# Side-chain replacements in a minibinder against a STAS domain-containing protein

Target, a STAS domain-containing protein: MAGYKILQAEEKGIYVLRFVGEIRLNLCSTLDNLVESITQDPNFRTVVIDLSETEVIDSTTLGLLAKIALAAKKQSGCTPSLISTHPDITRIIVSMGFDSIFIIVSEPVSSMERLEEIPELKASEQQVRDKVLEAHKILMSMNSHNREEFKNLVHALECQETG

Starting minibinder: GEEEKKLVKKLVREPIKHLKGQSELIVNYFRKLIKALIRQKIKEEEDFEEILKEAYYLVDVVSNQ

The two are predicted to dock like this:
């Protein structure tokens, strides 16, 4: 299993999150906890998402990043920033409309000093499934391309949830 | 090149003034972020007025009270 790190710094409502390596589904609870912390911070001002060392990222993680951007816009009125320097990752996020919810910076930015690694939160299969569903609903809400892309997945997950 | 570096330096000058009052950690990081955005937009051949607007927009969130 390839390694990963999520690194964080926060100062007076300004958050910097750096994602290193292969970011997989088992991180969705950790990331959702971060989103909850940020949205409950009355001093929240903005976030910078740094994907420059991200090797793999899945659509669930992208949906949760979109959740952060939408919450930031709602609370501060300003568009947060996202750093993505790998052309393949940049292409994926732009294809999902991330350029409408983030200021995308495609040149490298050296990491902030004293970023702290966030420990992984363990989650049940049901908790992971719930976050996958939430993340994809958020992606679908962004535009018609995402709605068409993920409608069948969301439908399938919703059929499992309730009879 | 050296011409690009001079242009980045010129274009970053005013937007970074909006970082006044922030900690050294935030100022240093956002200065790097602004420079990266400006380099990107110069390479994309964006109009300098538009580059400045985007740089100001990027820092606006940390400069507002």

All structures and binding effects described here were computed rather than measured.

## Arginine 39 to isoleucine

Arg39, in the binder's second helix, packed against target Glu107. Its replacement appeared inconsequential for predicted binding, and the starting design remained the current lead. Isoleucine kept the contact, suggesting that a positive charge added little here.

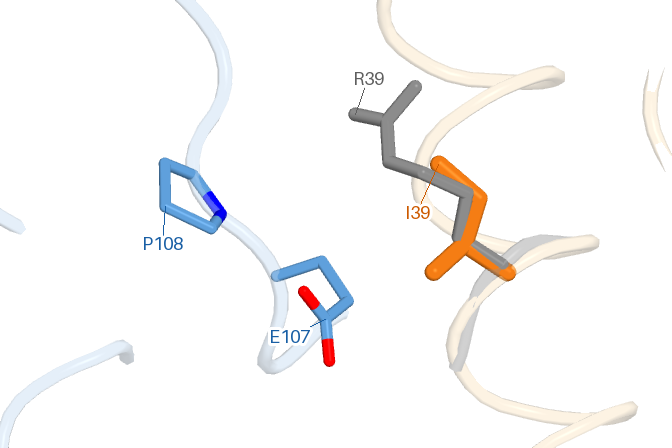
Arginine 39 to isoleucine near target Glu107 and Pro108, with the old side chain gray, the new one orange and target residues blue. Dashes in these pictures mark polar contacts in a single prediction; only those that persist from model to model count as bonds in the text.

## Valine 62 to leucine

Val62, in the binder's third helix, packed on target Ile14 and made a backbone hydrogen bond to target Arg45. The prediction flagged an affinity loss, and leucine was dropped. It only grazed both partners, so valine's compact shape probably fitted better.

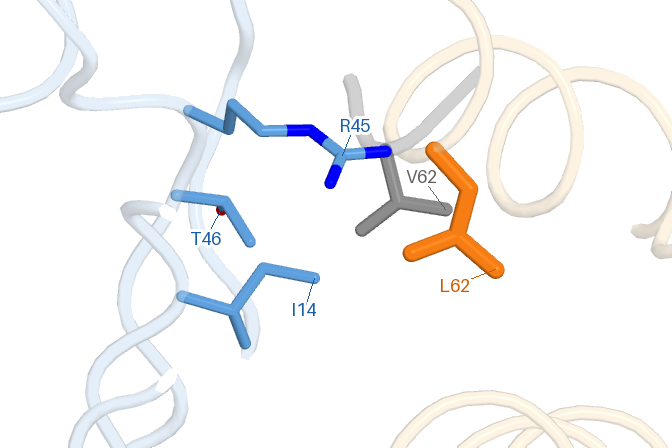
Valine 62 to leucine near target Ile14, Arg45 and Thr46.

## Leucine 25 to valine and leucine 58 to alanine

Binder Leu25, in the second helix, rested on target Met112, while Leu58, in the third, brushed target Ser81 and Ile103. With both replaced, the binder was expected to bind less readily, and the pair was discarded. Val25 still reached target Met112 and backbone hydrogen bonds formed elsewhere, but packing on target Glu107 and Thr79 was lost. Either truncation could have been responsible.

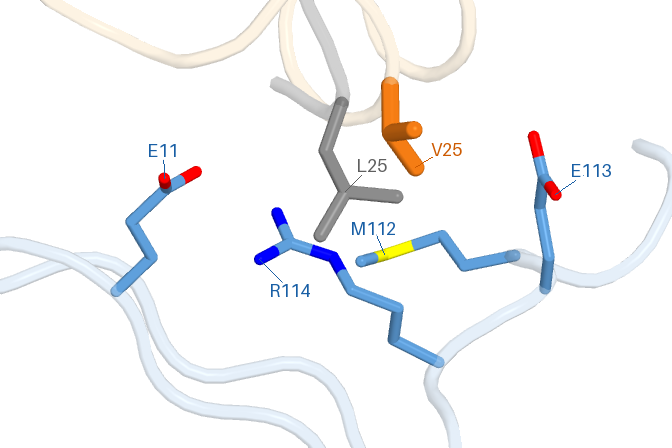
Leucine 25 to valine near target Glu11, Met112, Glu113 and Arg114.

## Phenylalanine 30 to histidine

Phe30, in the binder's second helix, lay against target Ile14. According to the prediction, histidine made the binder worse at holding the target, so phenylalanine stayed. The smaller, more polar ring hardly reached target Ile14 and Val48, and was probably a poor match for these nonpolar strand residues.

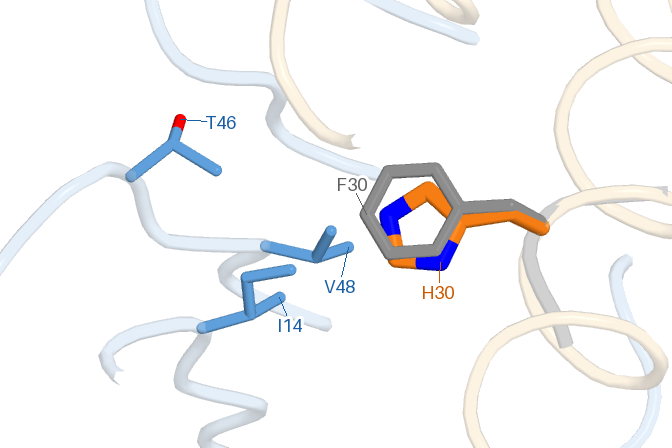
Phenylalanine 30 to histidine near target Ile14, Thr46 and Val48.

## Alanine 36 to methionine and leucine 37 to isoleucine

In the binder's second helix, Ala36 touched target Glu107 and Leu37 touched target Val105. The pair of replacements appeared highly detrimental to modelled binding and was rejected. No reliable complex emerged. Methionine's length or isoleucine's branching may have disturbed the fit, but their effects could not be separated.

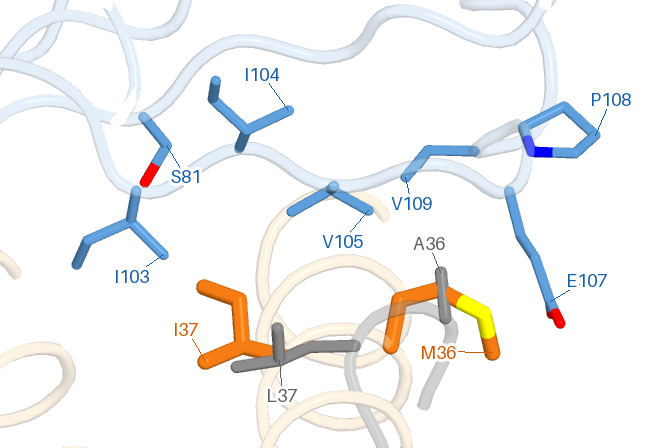
Alanine 36 to methionine and leucine 37 to isoleucine near target Ile103, Val105 and Glu107.

## Serine 23 to tyrosine

Ser23, in the loop before the binder's second helix, hydrogen-bonded to target Glu11. A large predicted affinity loss ruled the replacement out. The binder had no dependable placement, perhaps because tyrosine's ring could not put a hydroxyl where serine had held one.

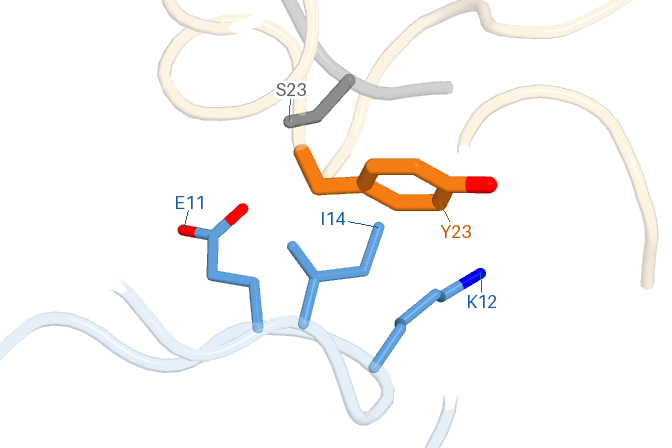
Serine 23 to tyrosine near target Glu11, Lys12 and Ile14.

## Alanine 36 to tryptophan

This design changed only binder Ala36, which lay against target Glu107. It was predicted to bind far less readily and was set aside. No convincing arrangement was found, suggesting that the large indole ring could not be accommodated.

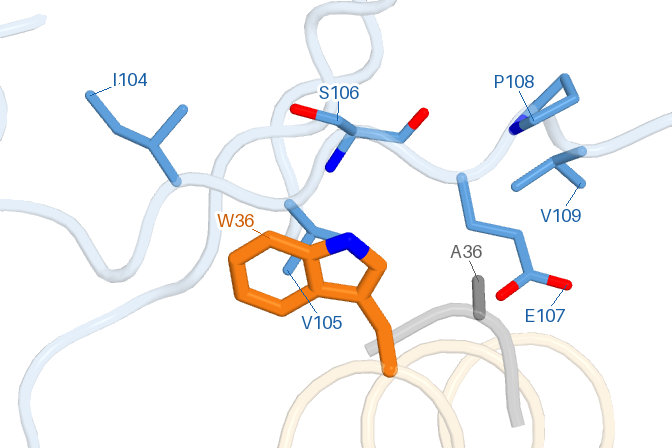
Alanine 36 to tryptophan near target Val105, Ser106 and Glu107.

## Tyrosine 29 to arginine

Tyr29, in the binder's second helix, packed among target Val16, Val48, Val109 and Met112. By the prediction, arginine left the binder much worse at holding the target, and it was not kept. The complex could not be modelled with confidence. A flexible, charged side chain was probably ill suited to this hydrophobic cluster.

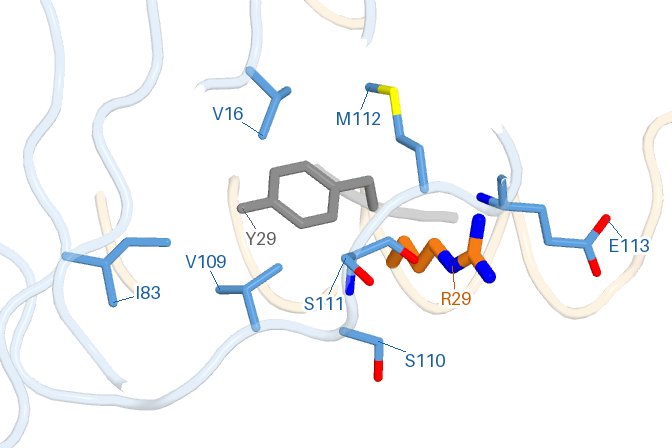
Tyrosine 29 to arginine near target Val16, Val109 and Met112.

## Alanine 36 to valine

Binder Ala36, in contact with target Glu107, was next replaced with valine. This appeared beneficial to predicted binding, and the design became the current lead. Val36 packed on target Val105 as well as Glu107. The binder shifted, bringing its first helix against target Ile103, Cys78 and Arg45 while giving up other packing on target Ile83 and Glu107. Valine plausibly filled a space too small for tryptophan, although the shift may also have contributed.

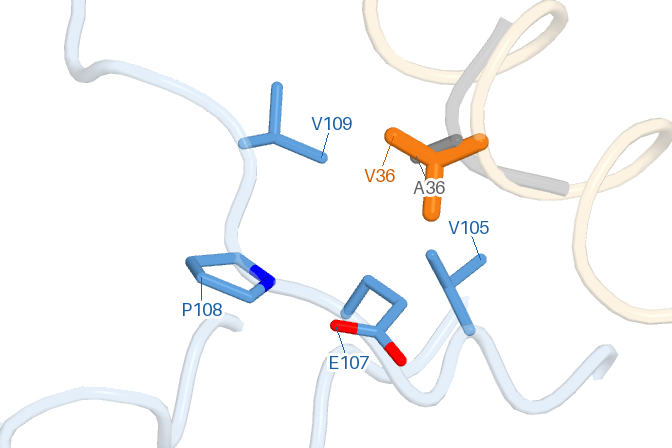
Alanine 36 to valine near target Val105, Glu107, Pro108 and Val109.

## Lysine 17 to methionine

Lys17, in the binder's first helix, packed on target Cys78 in the current lead. The prediction indicated an affinity gain, and methionine was carried forward. Met17 made no consistent target contact, while binder Glu14 settled against target Cys78 and Thr79. The benefit may therefore have been indirect; the contacts did not clearly explain it.

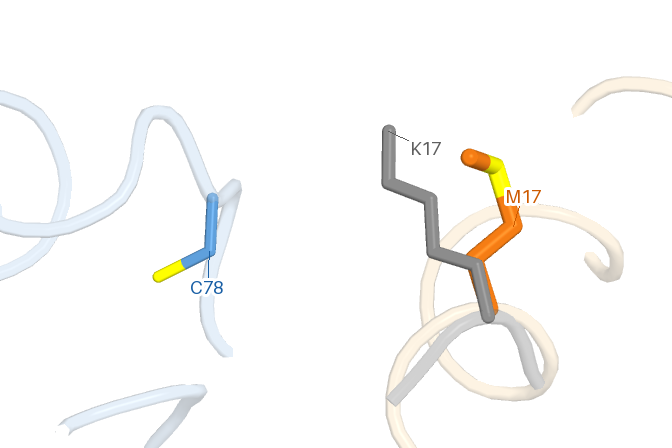
Lysine 17 to methionine near target Cys78.

## Leucine 19 to phenylalanine and glutamine 40 to threonine

Binder Leu19, in the first helix, lightly touched target Ile14 and Arg45. Binder Gln40, in the second, hydrogen-bonded to the backbone of target Ile104 and Ser106. The doubly altered binder was expected to bind far less readily, so neither replacement was kept. No trustworthy complex resulted. Threonine may have been too short to reach the backbone, or phenylalanine too bulky for its site.

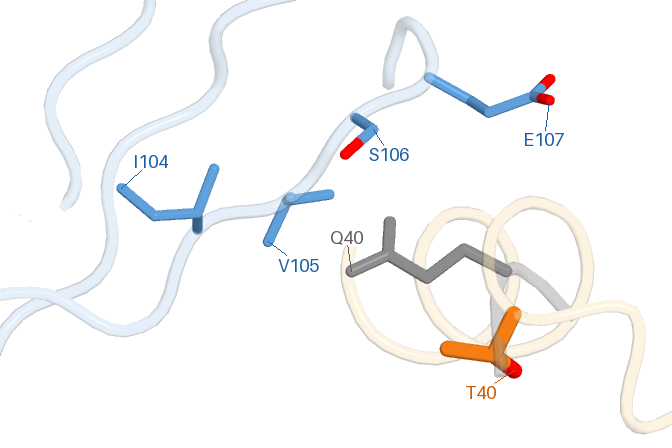
Glutamine 40 to threonine, laid onto the earlier design's pose, near target Ile104, Val105, Ser106 and Glu107.

## Proline 15 to arginine and leucine 25 to glutamate

Pro15, in the binder's first helix, grazed target Ile103, and binder Leu25 packed on target Met112 and Arg114. According to the prediction, the pair made the binder better at holding the target, and this design became the current lead.

Arg15 hydrogen-bonded to target Ser81 and the backbone of Thr79, while binder Glu14 lost its contacts with target Thr79 and Ile103. Glu25 preserved leucine's packing, hydrogen-bonded to the backbone of target Glu113 and Arg114, and formed a salt bridge with the latter. Both replacements supplied plausible polar partners, and neither could be credited alone.

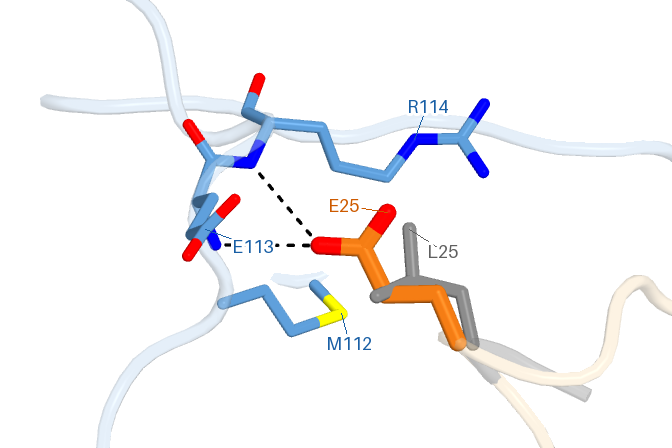
Leucine 25 to glutamate near target Met112, Glu113 and Arg114.

## Leucine 19 to tyrosine

Binder Leu19, only loosely in touch with target Ile14 and Arg45, was now replaced alone. Tyrosine appeared strongly detrimental to computed binding and was rejected. It merely brushed target Arg45, and binder Leu37 came away from target Val105. An aromatic ring here may have disturbed the seating of the helices, which would also fit the phenylalanine design.

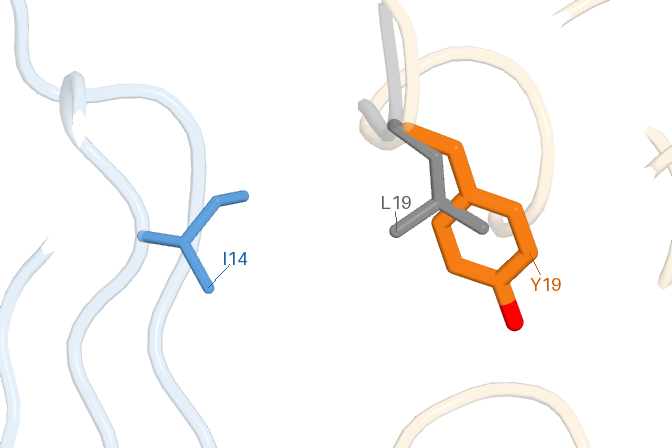
Leucine 19 to tyrosine near target Ile14.

## Glutamate 25 to glycine and tyrosine 29 to glutamate

Binder Glu25 engaged target Met112, Glu113 and Arg114, while binder Tyr29 occupied the hydrophobic cluster. A large affinity loss was predicted, and the current lead stood. Gly25 made no lasting contact, and Glu29 retained target Met112 but none of the valines. Lost polar bonds, lost packing and glycine's tendency to loosen helices could all have contributed.

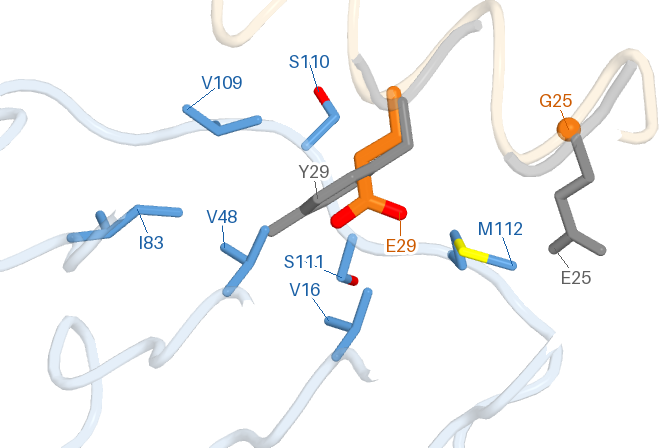
Tyrosine 29 to glutamate and glutamate 25 to glycine near target Val16, Val48, Val109 and Met112.

## Tyrosine 29 to phenylalanine

This replacement removed only the hydroxyl from binder Tyr29, which sat among target Val16, Val48, Val109 and Met112. The binder was expected to bind about as before, and tyrosine was retained. Phe29 kept the same partners, implying that the ring mattered more than the hydroxyl.

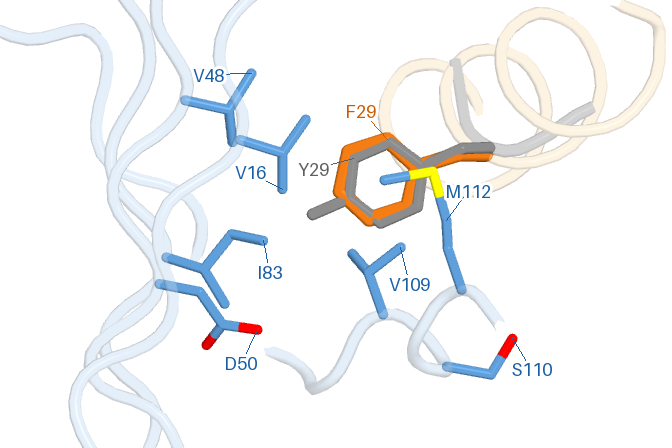
Tyrosine 29 to phenylalanine near target Val16, Val48, Val109 and Met112.

## Histidine 18 to methionine and leucine 37 to glutamate

His18, in the binder's first helix, packed on target Ile14 and Thr46 and made a backbone hydrogen bond to target Arg45. Binder Leu37 rested on target Ile103 and Val105. The prediction had the pair weakening the binder's hold, so both were dropped.

Met18 kept the backbone bond but exchanged target Ile14 for packing on Arg45. Glu37 retained leucine's partners and hydrogen-bonded to target Ser81, while binder Arg15 lost its bond to target Thr79. A carboxylate against nonpolar residues may have been costly, though methionine could also have been responsible.

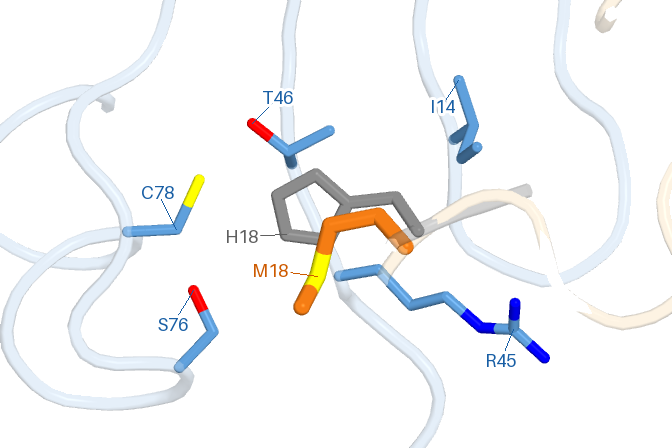
Histidine 18 to methionine near target Ile14, Arg45 and Thr46.

## What the predictions favored

The best design carried Arg15, Met17, Glu25 and Val36. Its predicted binding was far better than that of the starting design, with a confidently modelled interface.

Final sequence: GEEEKKLVKKLVRERIMHLKGQSEEIVNYFRKLIKVLIRQKIKEEEDFEEILKEAYYLVDVVSNQ

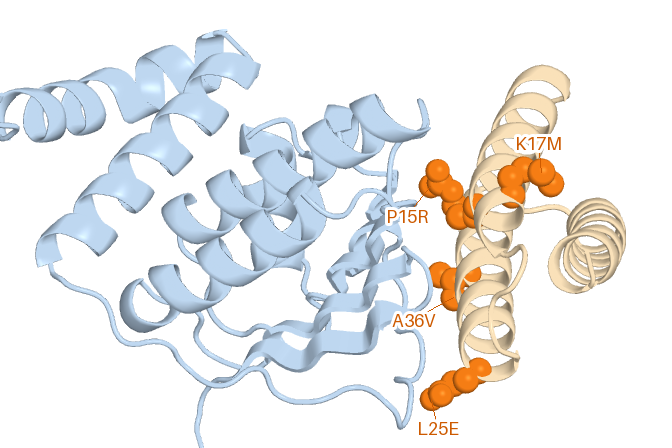
The whole final complex, with the target pale blue, the binder pale orange and the side chains that differ from the start as orange spheres.

The predictions favored a hydrophobic face on the binder's second helix: an aromatic ring at 29 among the target's valines and Met112, phenylalanine at 30 against target Ile14 and Val48, and compact valine at 36 against target Val105. Binder Ile26, Leu33 and Leu37 completed this face, and valine was preferred to leucine at 62.

Around it, the favored design offered polar partners: Ser23 for target Glu11, Gln40 for the backbone of target Ile104 and Ser106, and, supported only as a pair, Arg15 for target Thr79 and Ser81 with Glu25 for target Arg114. Binder position 39 tolerated isoleucine, and methionine was preferred to lysine at 17 without a clear contact. The predictions argued against bulky aromatics at binder positions 19, 23 and 36, and against charged or more polar replacements for the rings at 29 and 30.